User: The target is dihydrodipicolinate reductase from Alkalicaulis satelles, possibly just one domain: MKTVLFGAASALLLAAASFASPAGQVFEVTETNTAYTVSFDAEGGYVIETADGSATGVWTLEEGVLCLTAADTGENRCAPWTDLEVGQSDVTTDWSEDGAAISITRIE

The starting nanobody, numbered sequentially along its chain, is: EVQLVESGGGLVQAGGSLGLSCSASGLTLSTKATGWYRQAPGKQREFVARIFSNGRIDYADTVKGRFTISRDNAKNTVYLQMNSLKPEDTAVYYCSSRLDGLVYYWGQGTLVTVSS

Backbone model:
Amino acid sequence: MKTVLFGAASALLLAAASFASPAGQVFEVTETNTAYTVSFDAEGGYVIETADGSATGVWTLEEGVLCLTAADTGENRCAPWTDLEVGQSDVTTDWSEDGAAISITRIE
Amino acid sequence: EVQLVESGGGLVQAGGSLGLSCSASGLTLSTKATGWYRQAPGKQREFVARIFSNGRIDYADTVKGRFTISRDNAKNTVYLQMNSLKPEDTAVYYCSSRLDGLVYYWGQGTLVTVSS
């Protein structure tokens, strides 16, 4: 890919629409022995679904930082937002307080 | 099935002490961040104390110096020793274990009442 460094036109040459937020996206997250999904809606809500139940909260995205606030605790956790295509995966420690890596795959 | 079961709640006079325990089945507490939250009537659930898998401990400012969290890995149990209790400590205390991510498991809660 040749980069044309004049204004916002370079962002449009990626052919993929610029993806400013997780709205409407669904991710499968895999930890040590556990997998769950995280779904983001366009109204700032998220839902986590596990084999044992679900949890909800609110999300915000400001300056490339995604913050999640759990409805049941009010606890806030933030990490850099990484745009993924459907089917792409990332391995990160950004969401773990004890440094454990998780695998995140965008499935929708 | 994951279960967290709290015990040790009861009525105690201000200035007194009470020990809570949280026993787990279906998960290993030593590999998770496990701790205590509390909820007074009409209030939002609030953090009290947490012990991380690596042994790091966090306390809420309102309980530092009075409460001590500990873990017994052989019994798969987390404890909360509460000293110098105040009427403001009256609440239902919940054990919670957090997976390596965004998911929490919760116990049913145990009531602590501190009378003045």
């Amino acid at each position: 890919m040749k980069t044309v460094l004049f204004g916002a036109a370079s962002a449009l040459l990626l052919a993929a629409a610029s993806f400013a937020s997780p709205a409407g996206q669904v991710f499968e997250v895999t930890e040590t022995n556990t997998a769950y999904t995280v779904s983001f809606d366009a109204e700032g809500g998220y839902v986590i679904e596990t084999a044992d139940g679900s949890a909800t909260g609110v999300w915000t995205l400001e300056e490339g930082v995604l913050c999640l606030t759990a409805a049941d605790t009010g606890e806030n956790r933030c990490a850099p937002w990484t745009d993924l295509e459907v089917g792409q995966s990332d391995v990160t420690t950004d969401w773990s307080e004890d440094g454990a890596a998780i695998s995140i795959t965008r499935i929708e | 099935e994951v279960q967290l079961v709290e015990s040790g709640g009861g009525l105690v006079q201000a200035g007194g002490s009470l020990g809570l325990s949280c026993s787990a089945s279906g998960l290993t507490l030593s590999t998770k961040a496990t701790g205590w939250y509390r909820q007074a009537p009409g209030k939002q659930r609030e953090f009290v104390a947490r012990i991380f898998s690596n042994g790091r401990i966090d306390y809420a400012d309102t309980v530092k110096g009075r409460f001590t969290i500990s873990r017994d890995n052989a019994k798969n149990t987390v404890y909360l020793q509460m000293n110098s209790l105040k009427p403001e400590d009256t609440a239902v205390y919940y054990c919670s274990s957090r997976l390596d991510g965004l998911v929490y498991y919760w116990g049913q809660g145990t009531l602590v009442t501190v009378s003045s």

Where is the site?

Reply: It spans target strands carrying Tyr36, Tyr46, Ile48, Thr50, Leu68, Glu75 and Arg77, and loops carrying Asp52, Trp95 and Glu97. The starting nanobody has no reliably predicted position. Every structure and outcome here comes from comparing computed interfaces, and none is measured.

User: What does Leu102Gly/Val103Ile do in the nanobody's CDR3 loop?

Reply: Computed binding is unchanged. Trimming one side chain and enlarging its neighbour leaves the pose unresolved, so the start remains the working design.

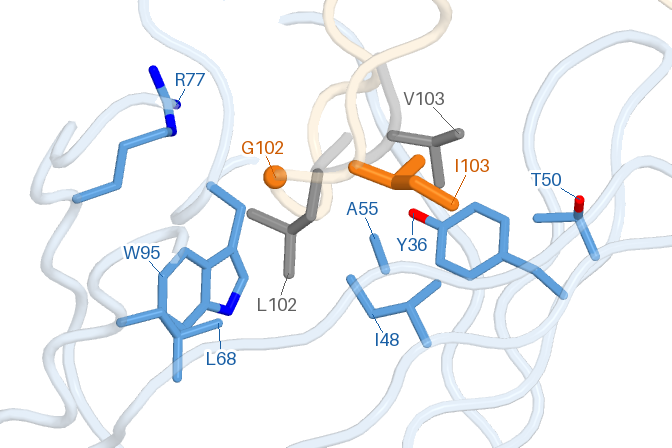
Leu102Gly/Val103Ile near target Ile48 and Leu68, with old side chains gray, new ones orange and target residues blue. Each close-up shows one of several predicted models, with close polar atoms joined by dashes; the text goes by what most predictions agree on, which may be fewer bonds.

User: And Phe52Trp/Tyr105His, in CDR2 and CDR3?

Reply: This also ties in the prediction. Exchanging aromatic rings yields no dependable pose, and the start stays.

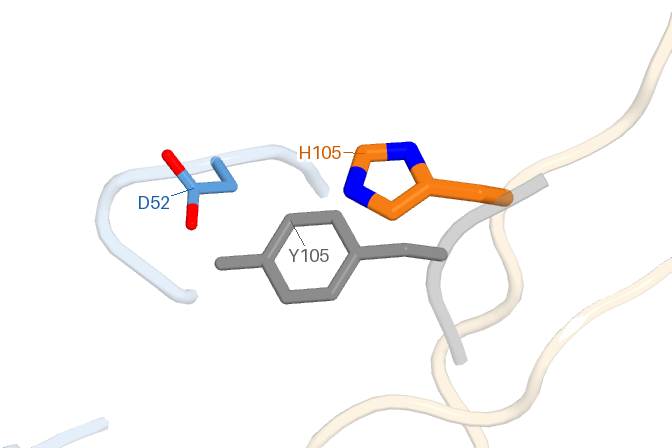
Tyr105His beside target Asp52.

User: What about Arg98Met/Leu102Phe in CDR3?

Reply: It comes out ahead in the prediction and becomes the working design. A pose emerges with binder Phe102 against target Tyr46, Ile48 and Leu68, a hydrophobic patch suited to a broad ring. Met98 makes no consistent contact, though its share cannot be separated.

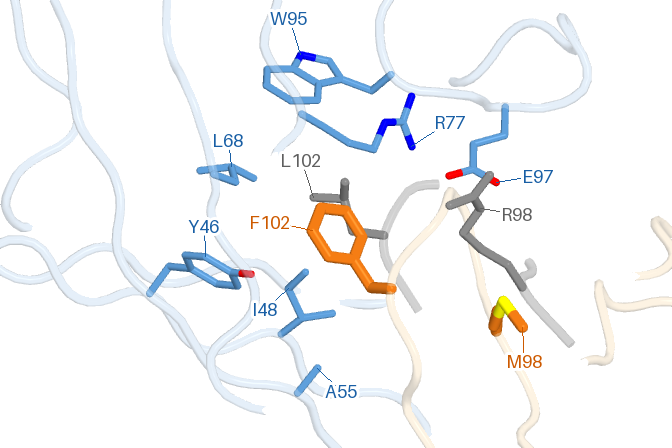
Arg98Met/Leu102Phe with target Tyr46, Ile48 and Leu68.

User: How does Leu27Phe/Phe102Leu fare?

Reply: Computed binding goes down, so the pair is dropped. The pose becomes uncertain. Binder Leu27, in CDR1, had no stable contact, which makes losing the Phe102 ring the likelier cause.

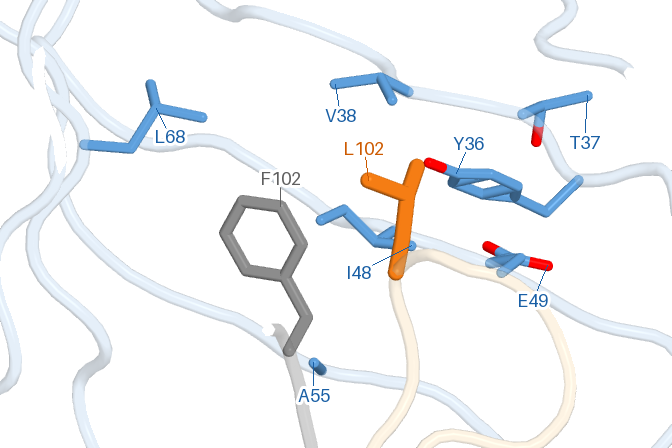
Phe102Leu laid onto the earlier pose, near target Tyr36 and Ile48.

User: And Phe52Tyr/Gly101Leu?

Reply: The prediction is level, and the working design stands. Either ring at binder position 52 rests on target Glu97. Leu101 reaches target Tyr36, Leu68 and Trp95, which glycine could not, but binder Arg50 loses its salt bridge to Glu97. Gains and losses may cancel.

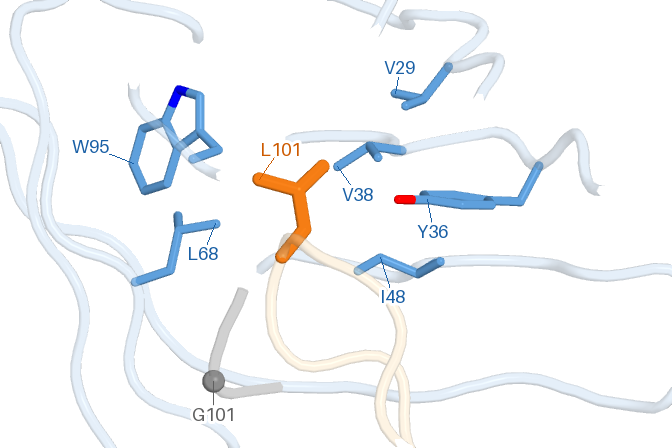
Gly101Leu near target Tyr36, Leu68 and Trp95, with the old binder laid onto the new pose.

User: What happens with Leu99Gly/Phe102Gln?

Reply: It falls far behind in the prediction and is discarded. Binder Leu99 had covered target Thr34 and Tyr36, and Phe102 the hydrophobic patch. Glycine and polar glutamine probably replace neither, and no clear pose remains.

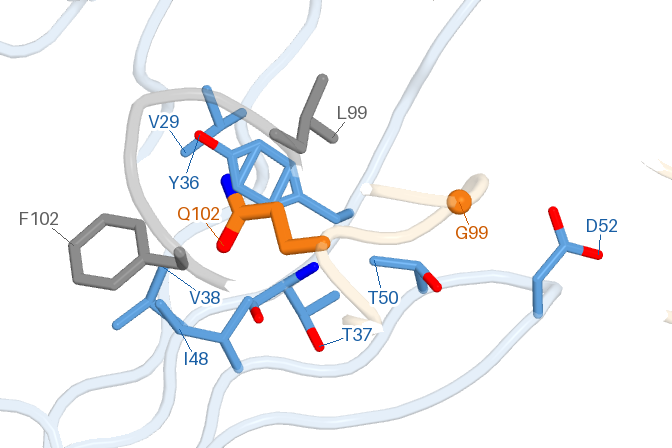
Leu99Gly/Phe102Gln laid onto the earlier pose, near target Tyr36 and Ile48.

User: What about Asn54Ser/Tyr105Phe?

Reply: Computed binding goes up, and both mutations are kept. In CDR2, Ser54 hydrogen-bonds to target Asp98, which asparagine only grazed, and binder Arg56 gains a salt bridge there. Phe105 touches target Asp52 less than tyrosine did, so the CDR2 contacts seem the likelier help.

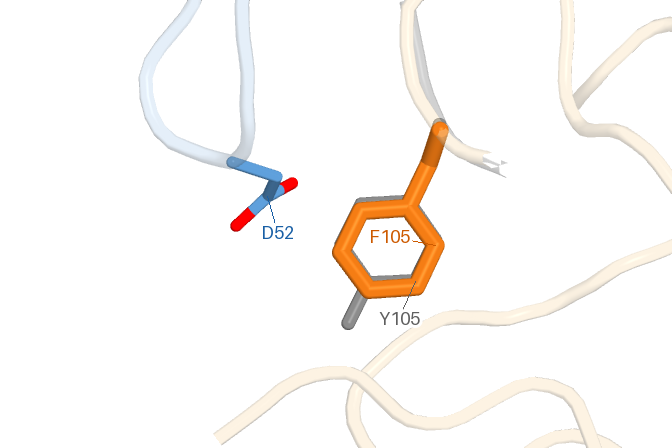
Tyr105Phe next to target Asp52.

User: And Asp100Val/Gly101Ile in CDR3?

Reply: This comes out ahead in the prediction, giving a new working design. Binder Asp100 hydrogen-bonded to target Tyr36 but sat near the like-charged Glu31. Val100 instead lies against target Thr34 and Tyr36, while Ile101 meets Arg77 and Trp95 where glycine offered little. The pose shifts, costing binder Arg56 its salt bridge. Less repulsion and more buried nonpolar surface could both contribute.

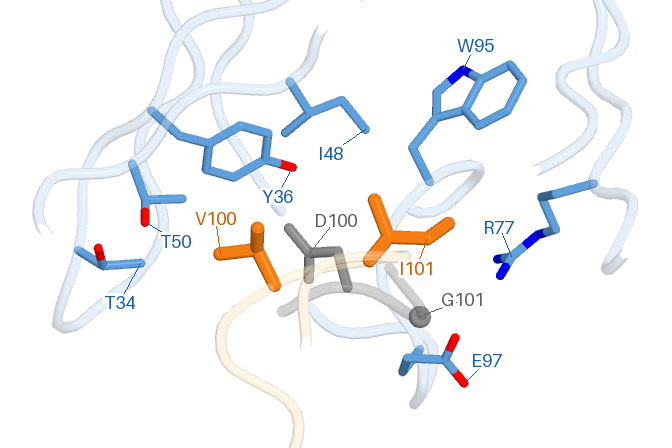
Asp100Val/Gly101Ile with target Thr34, Tyr36, Arg77 and Trp95.

User: What does Phe102Leu/Val103Ile do?

Reply: Computed binding drops sharply, and neither is kept. Binder Leu102 retains target Leu68, Glu75 and Arg77 but loses Tyr46, Ile48, Ala70 and Asn76. Ile103 trades target Gly53 and Ser54 for Ala55. Leucine again seems unable to cover what the ring covers, though both mutations may matter.

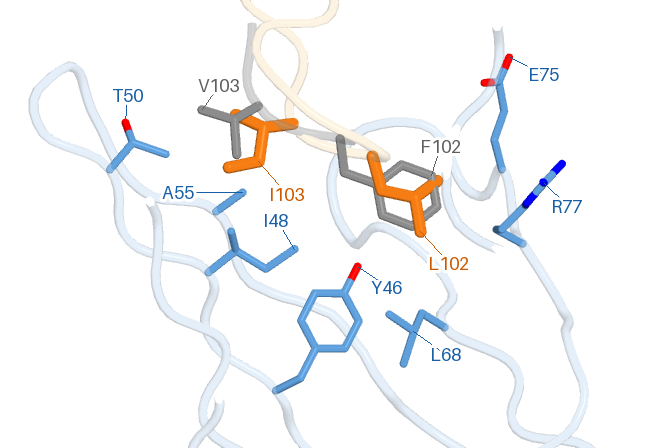
Phe102Leu/Val103Ile among target Tyr46, Ile48, Ala55 and Leu68.

User: And Leu99Ile alone?

Reply: It moves ahead in the prediction and joins the working design. Binder Leu99 now touched only target Asp52, whereas isoleucine reaches Thr50 too. The two are the same size, so branching nearer the backbone probably gives the better fit.

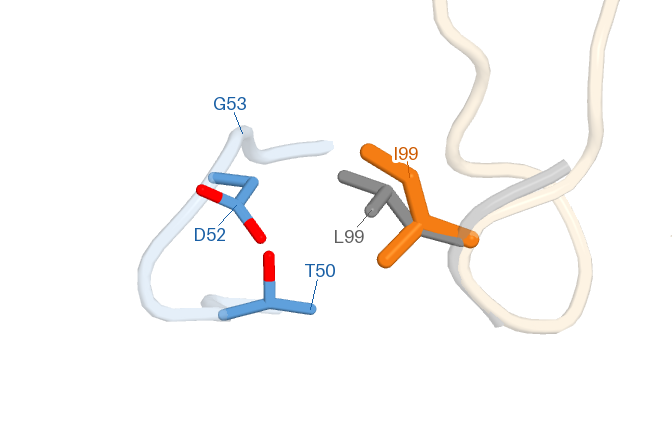
Leu99Ile beside target Thr50 and Asp52.

User: What about Ala33Pro/Met98Ala?

Reply: Computed binding rises, and both carry forward. In CDR1, Pro33 presses against target Glu97, which alanine only brushed, while Ala98 gives up methionine's contact with that residue. Proline may also stiffen the loop, but neither mutation is isolated.

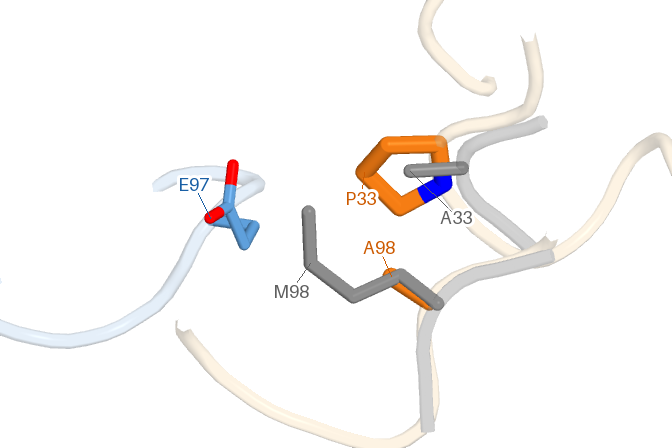
Ala33Pro/Met98Ala around target Glu97.

User: How does Pro33Arg/Arg50Leu do?

Reply: The prediction puts it far behind, so it is set aside. Binder Arg33 gains a salt bridge to target Glu97, but Leu50 loses arginine's bridge to target Glu75 and finds no lasting contact. The two charge pairs appear not to be interchangeable, though losing proline may also count.

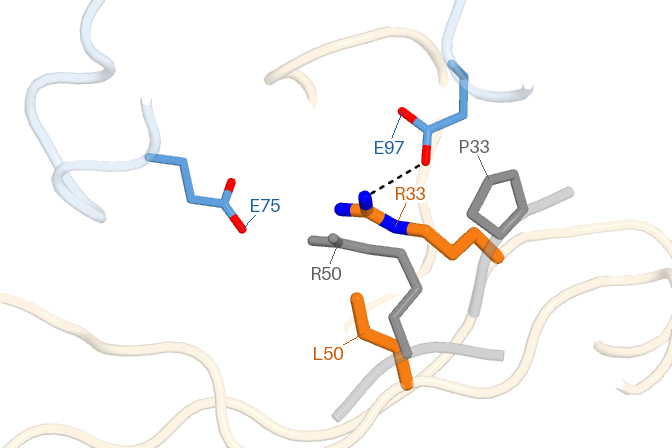
Pro33Arg/Arg50Leu with target Glu75 and Glu97.

User: And Ile99Leu/Val103Tyr?

Reply: Computed binding goes down steeply, leaving the working design as it is. Binder Leu99 exchanges target Asp52 for Thr34, undoing a favorable mutation. Tyr103 hydrogen-bonds to the target Asp52 backbone but loses valine's contact with Ile48. Its ring may be too bulky here.

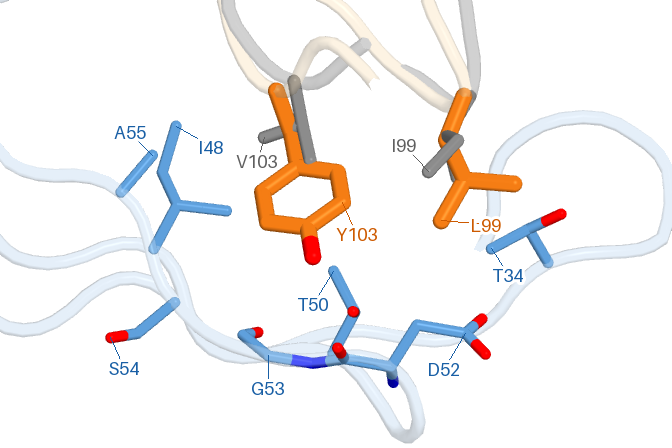
Ile99Leu/Val103Tyr near target Thr34, Ile48 and Asp52.

User: What about Pro33Val/Ile99Val?

Reply: It draws level in the prediction and is not adopted. Binder Val33 still touches target Glu97 and adds Asp98. Val99 keeps both Thr50 and Asp52 on the target, plausibly because it branches like isoleucine.

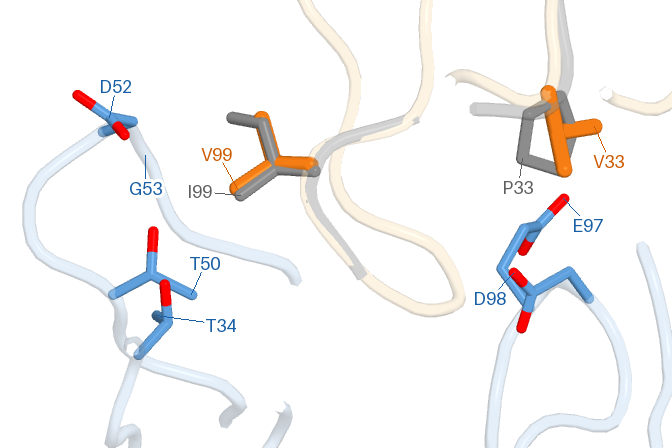
Pro33Val/Ile99Val with target Thr50, Asp52, Glu97 and Asp98.

User: And Phe52Tyr/Ile99Ser?

Reply: This lands far behind in the prediction and is dropped. Binder Ser99 hydrogen-bonds to target Asp52 but gives up isoleucine's packing there and on Thr50. Tyr52 only skims target Glu97, where phenylalanine rested. Since Phe52Tyr appeared in an earlier tie, serine is the stronger suspect.

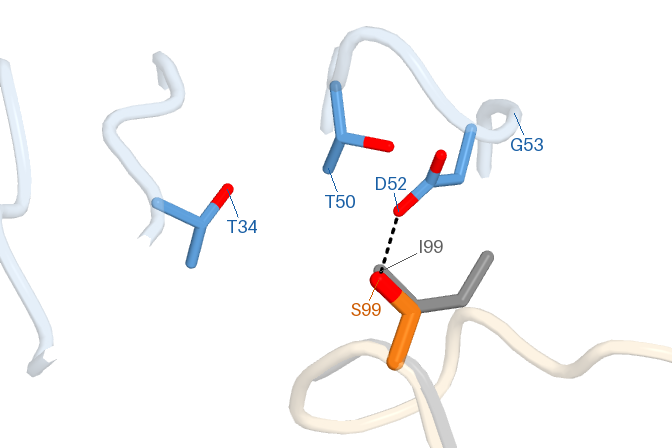
Ile99Ser near target Thr50 and Asp52.

User: What does Pro33Thr/Val103Ala do?

Reply: Computed binding holds steady, and the working design stays. Binder Thr33 adds a hydrogen bond to target Glu97, while Ala103 loses valine's contacts with target Ile48, Thr50, Gly53 and Ser54. Either the effects offset each other or those contacts matter little.

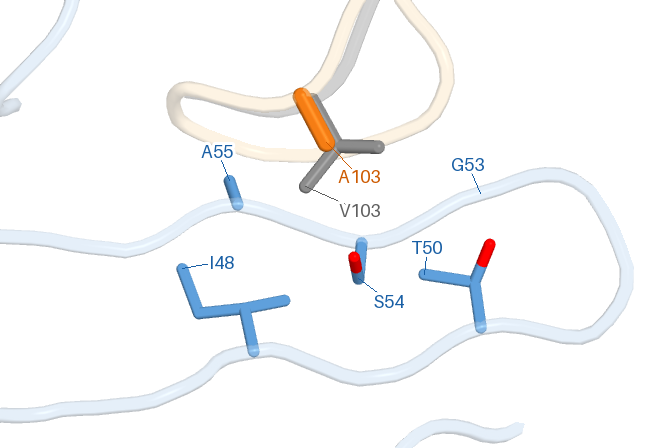
Val103Ala near target Ile48, Thr50 and Ala55.

User: And Val103Thr/Phe105Tyr?

Reply: The prediction shows no real difference, so neither is retained. Of valine's target contacts, the more polar Thr103 keeps only Ser54. The hydroxyl of binder Tyr105 allows a hydrogen bond to target Asp52, which may compensate.

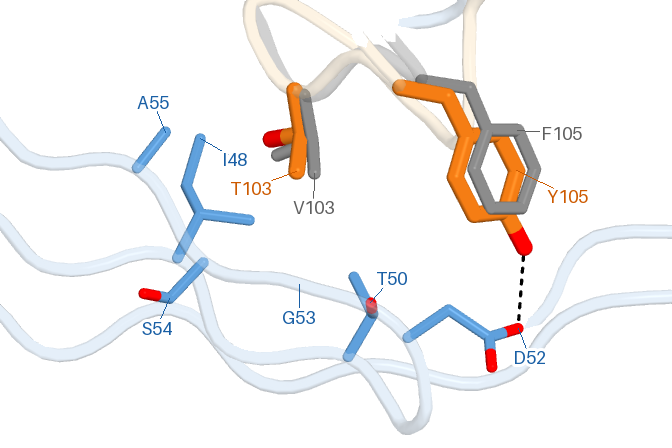
Val103Thr/Phe105Tyr with target Asp52 and Ser54.

User: What about Ile99Lys/Ile101Phe?

Reply: Computed binding goes far down, and the pair is discarded. Binder Lys99 replaces isoleucine's packing with a salt bridge to target Asp52. Phe101 keeps target Arg77 and Trp95 and adds Leu68, but binder Val103 and Phe105 each lose a contact. As with serine, a polar partner for Asp52 seems a poor substitute for packing, though the larger ring may also disturb the loop.

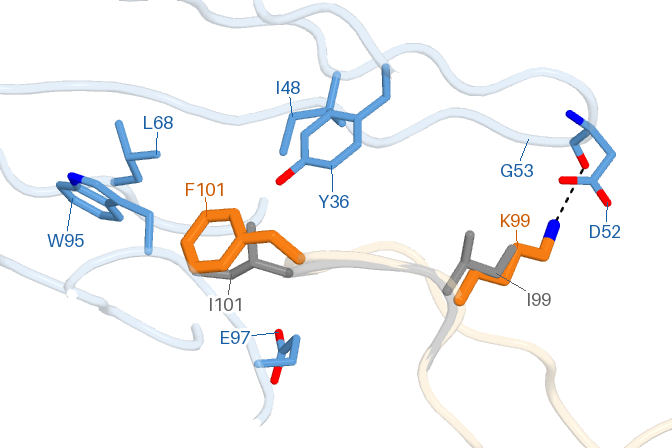
Ile99Lys/Ile101Phe near target Asp52, Leu68 and Trp95.

User: Which design is best overall?

Reply: The working design reached with Ala33Pro/Met98Ala. It is far ahead of the start in the prediction and has a confidently modelled interface: EVQLVESGGGLVQAGGSLGLSCSASGLTLSTKPTGWYRQAPGKQREFVARIFSSGRIDYADTVKGRFTISRDNAKNTVYLQMNSLKPEDTAVYYCSSAIVIFVYFWGQGTLVTVSS

Relative to the start, it carries Ala33Pro/Asn54Ser/Arg98Ala/Leu99Ile/Asp100Val/Gly101Ile/Leu102Phe/Tyr105Phe.

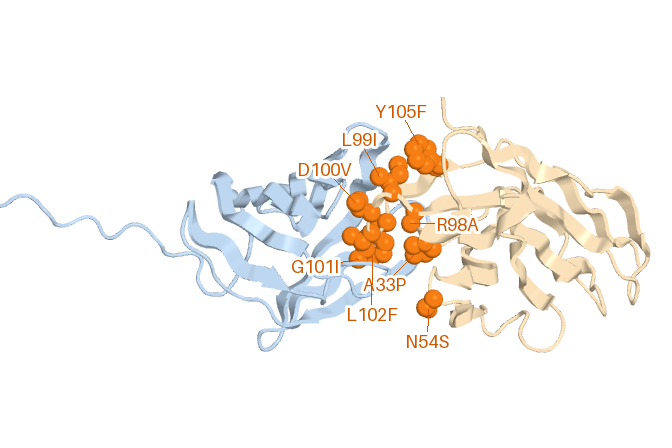
The final complex, with the target pale blue, the binder pale orange and side chains that differ from the start as orange spheres.

User: What does this target want from a binder?

Reply: The predictions favor a hydrophobic CDR3 laid across the target's strands. At its centre is binder Phe102, an aromatic ring against target Tyr46, Leu68 and Ala70. Position 99 suits isoleucine or valine against target Thr50 and Asp52. Branched nonpolar side chains also suit position 100, on target Thr34 and Tyr36, and position 101, on Arg77 and Trp95.

Around that core, target Glu75 takes a salt bridge from binder Arg50 and hydrogen bonds from Tyr37 and Tyr104, although only Arg50 is varied. Binder position 33 accepts proline, valine or threonine beside target Glu97, position 103 accepts small side chains, and position 105 accepts phenylalanine or tyrosine.

The predictions argue against replacing Phe102 with leucine or glutamine, putting glycine or polar residues at 99, enlarging 103, or removing Arg50. Most of that evidence comes from paired mutations, so individual blame is inferred. Across these designs, a new hydrogen bond or salt bridge is no guarantee of better computed binding when it costs close nonpolar packing.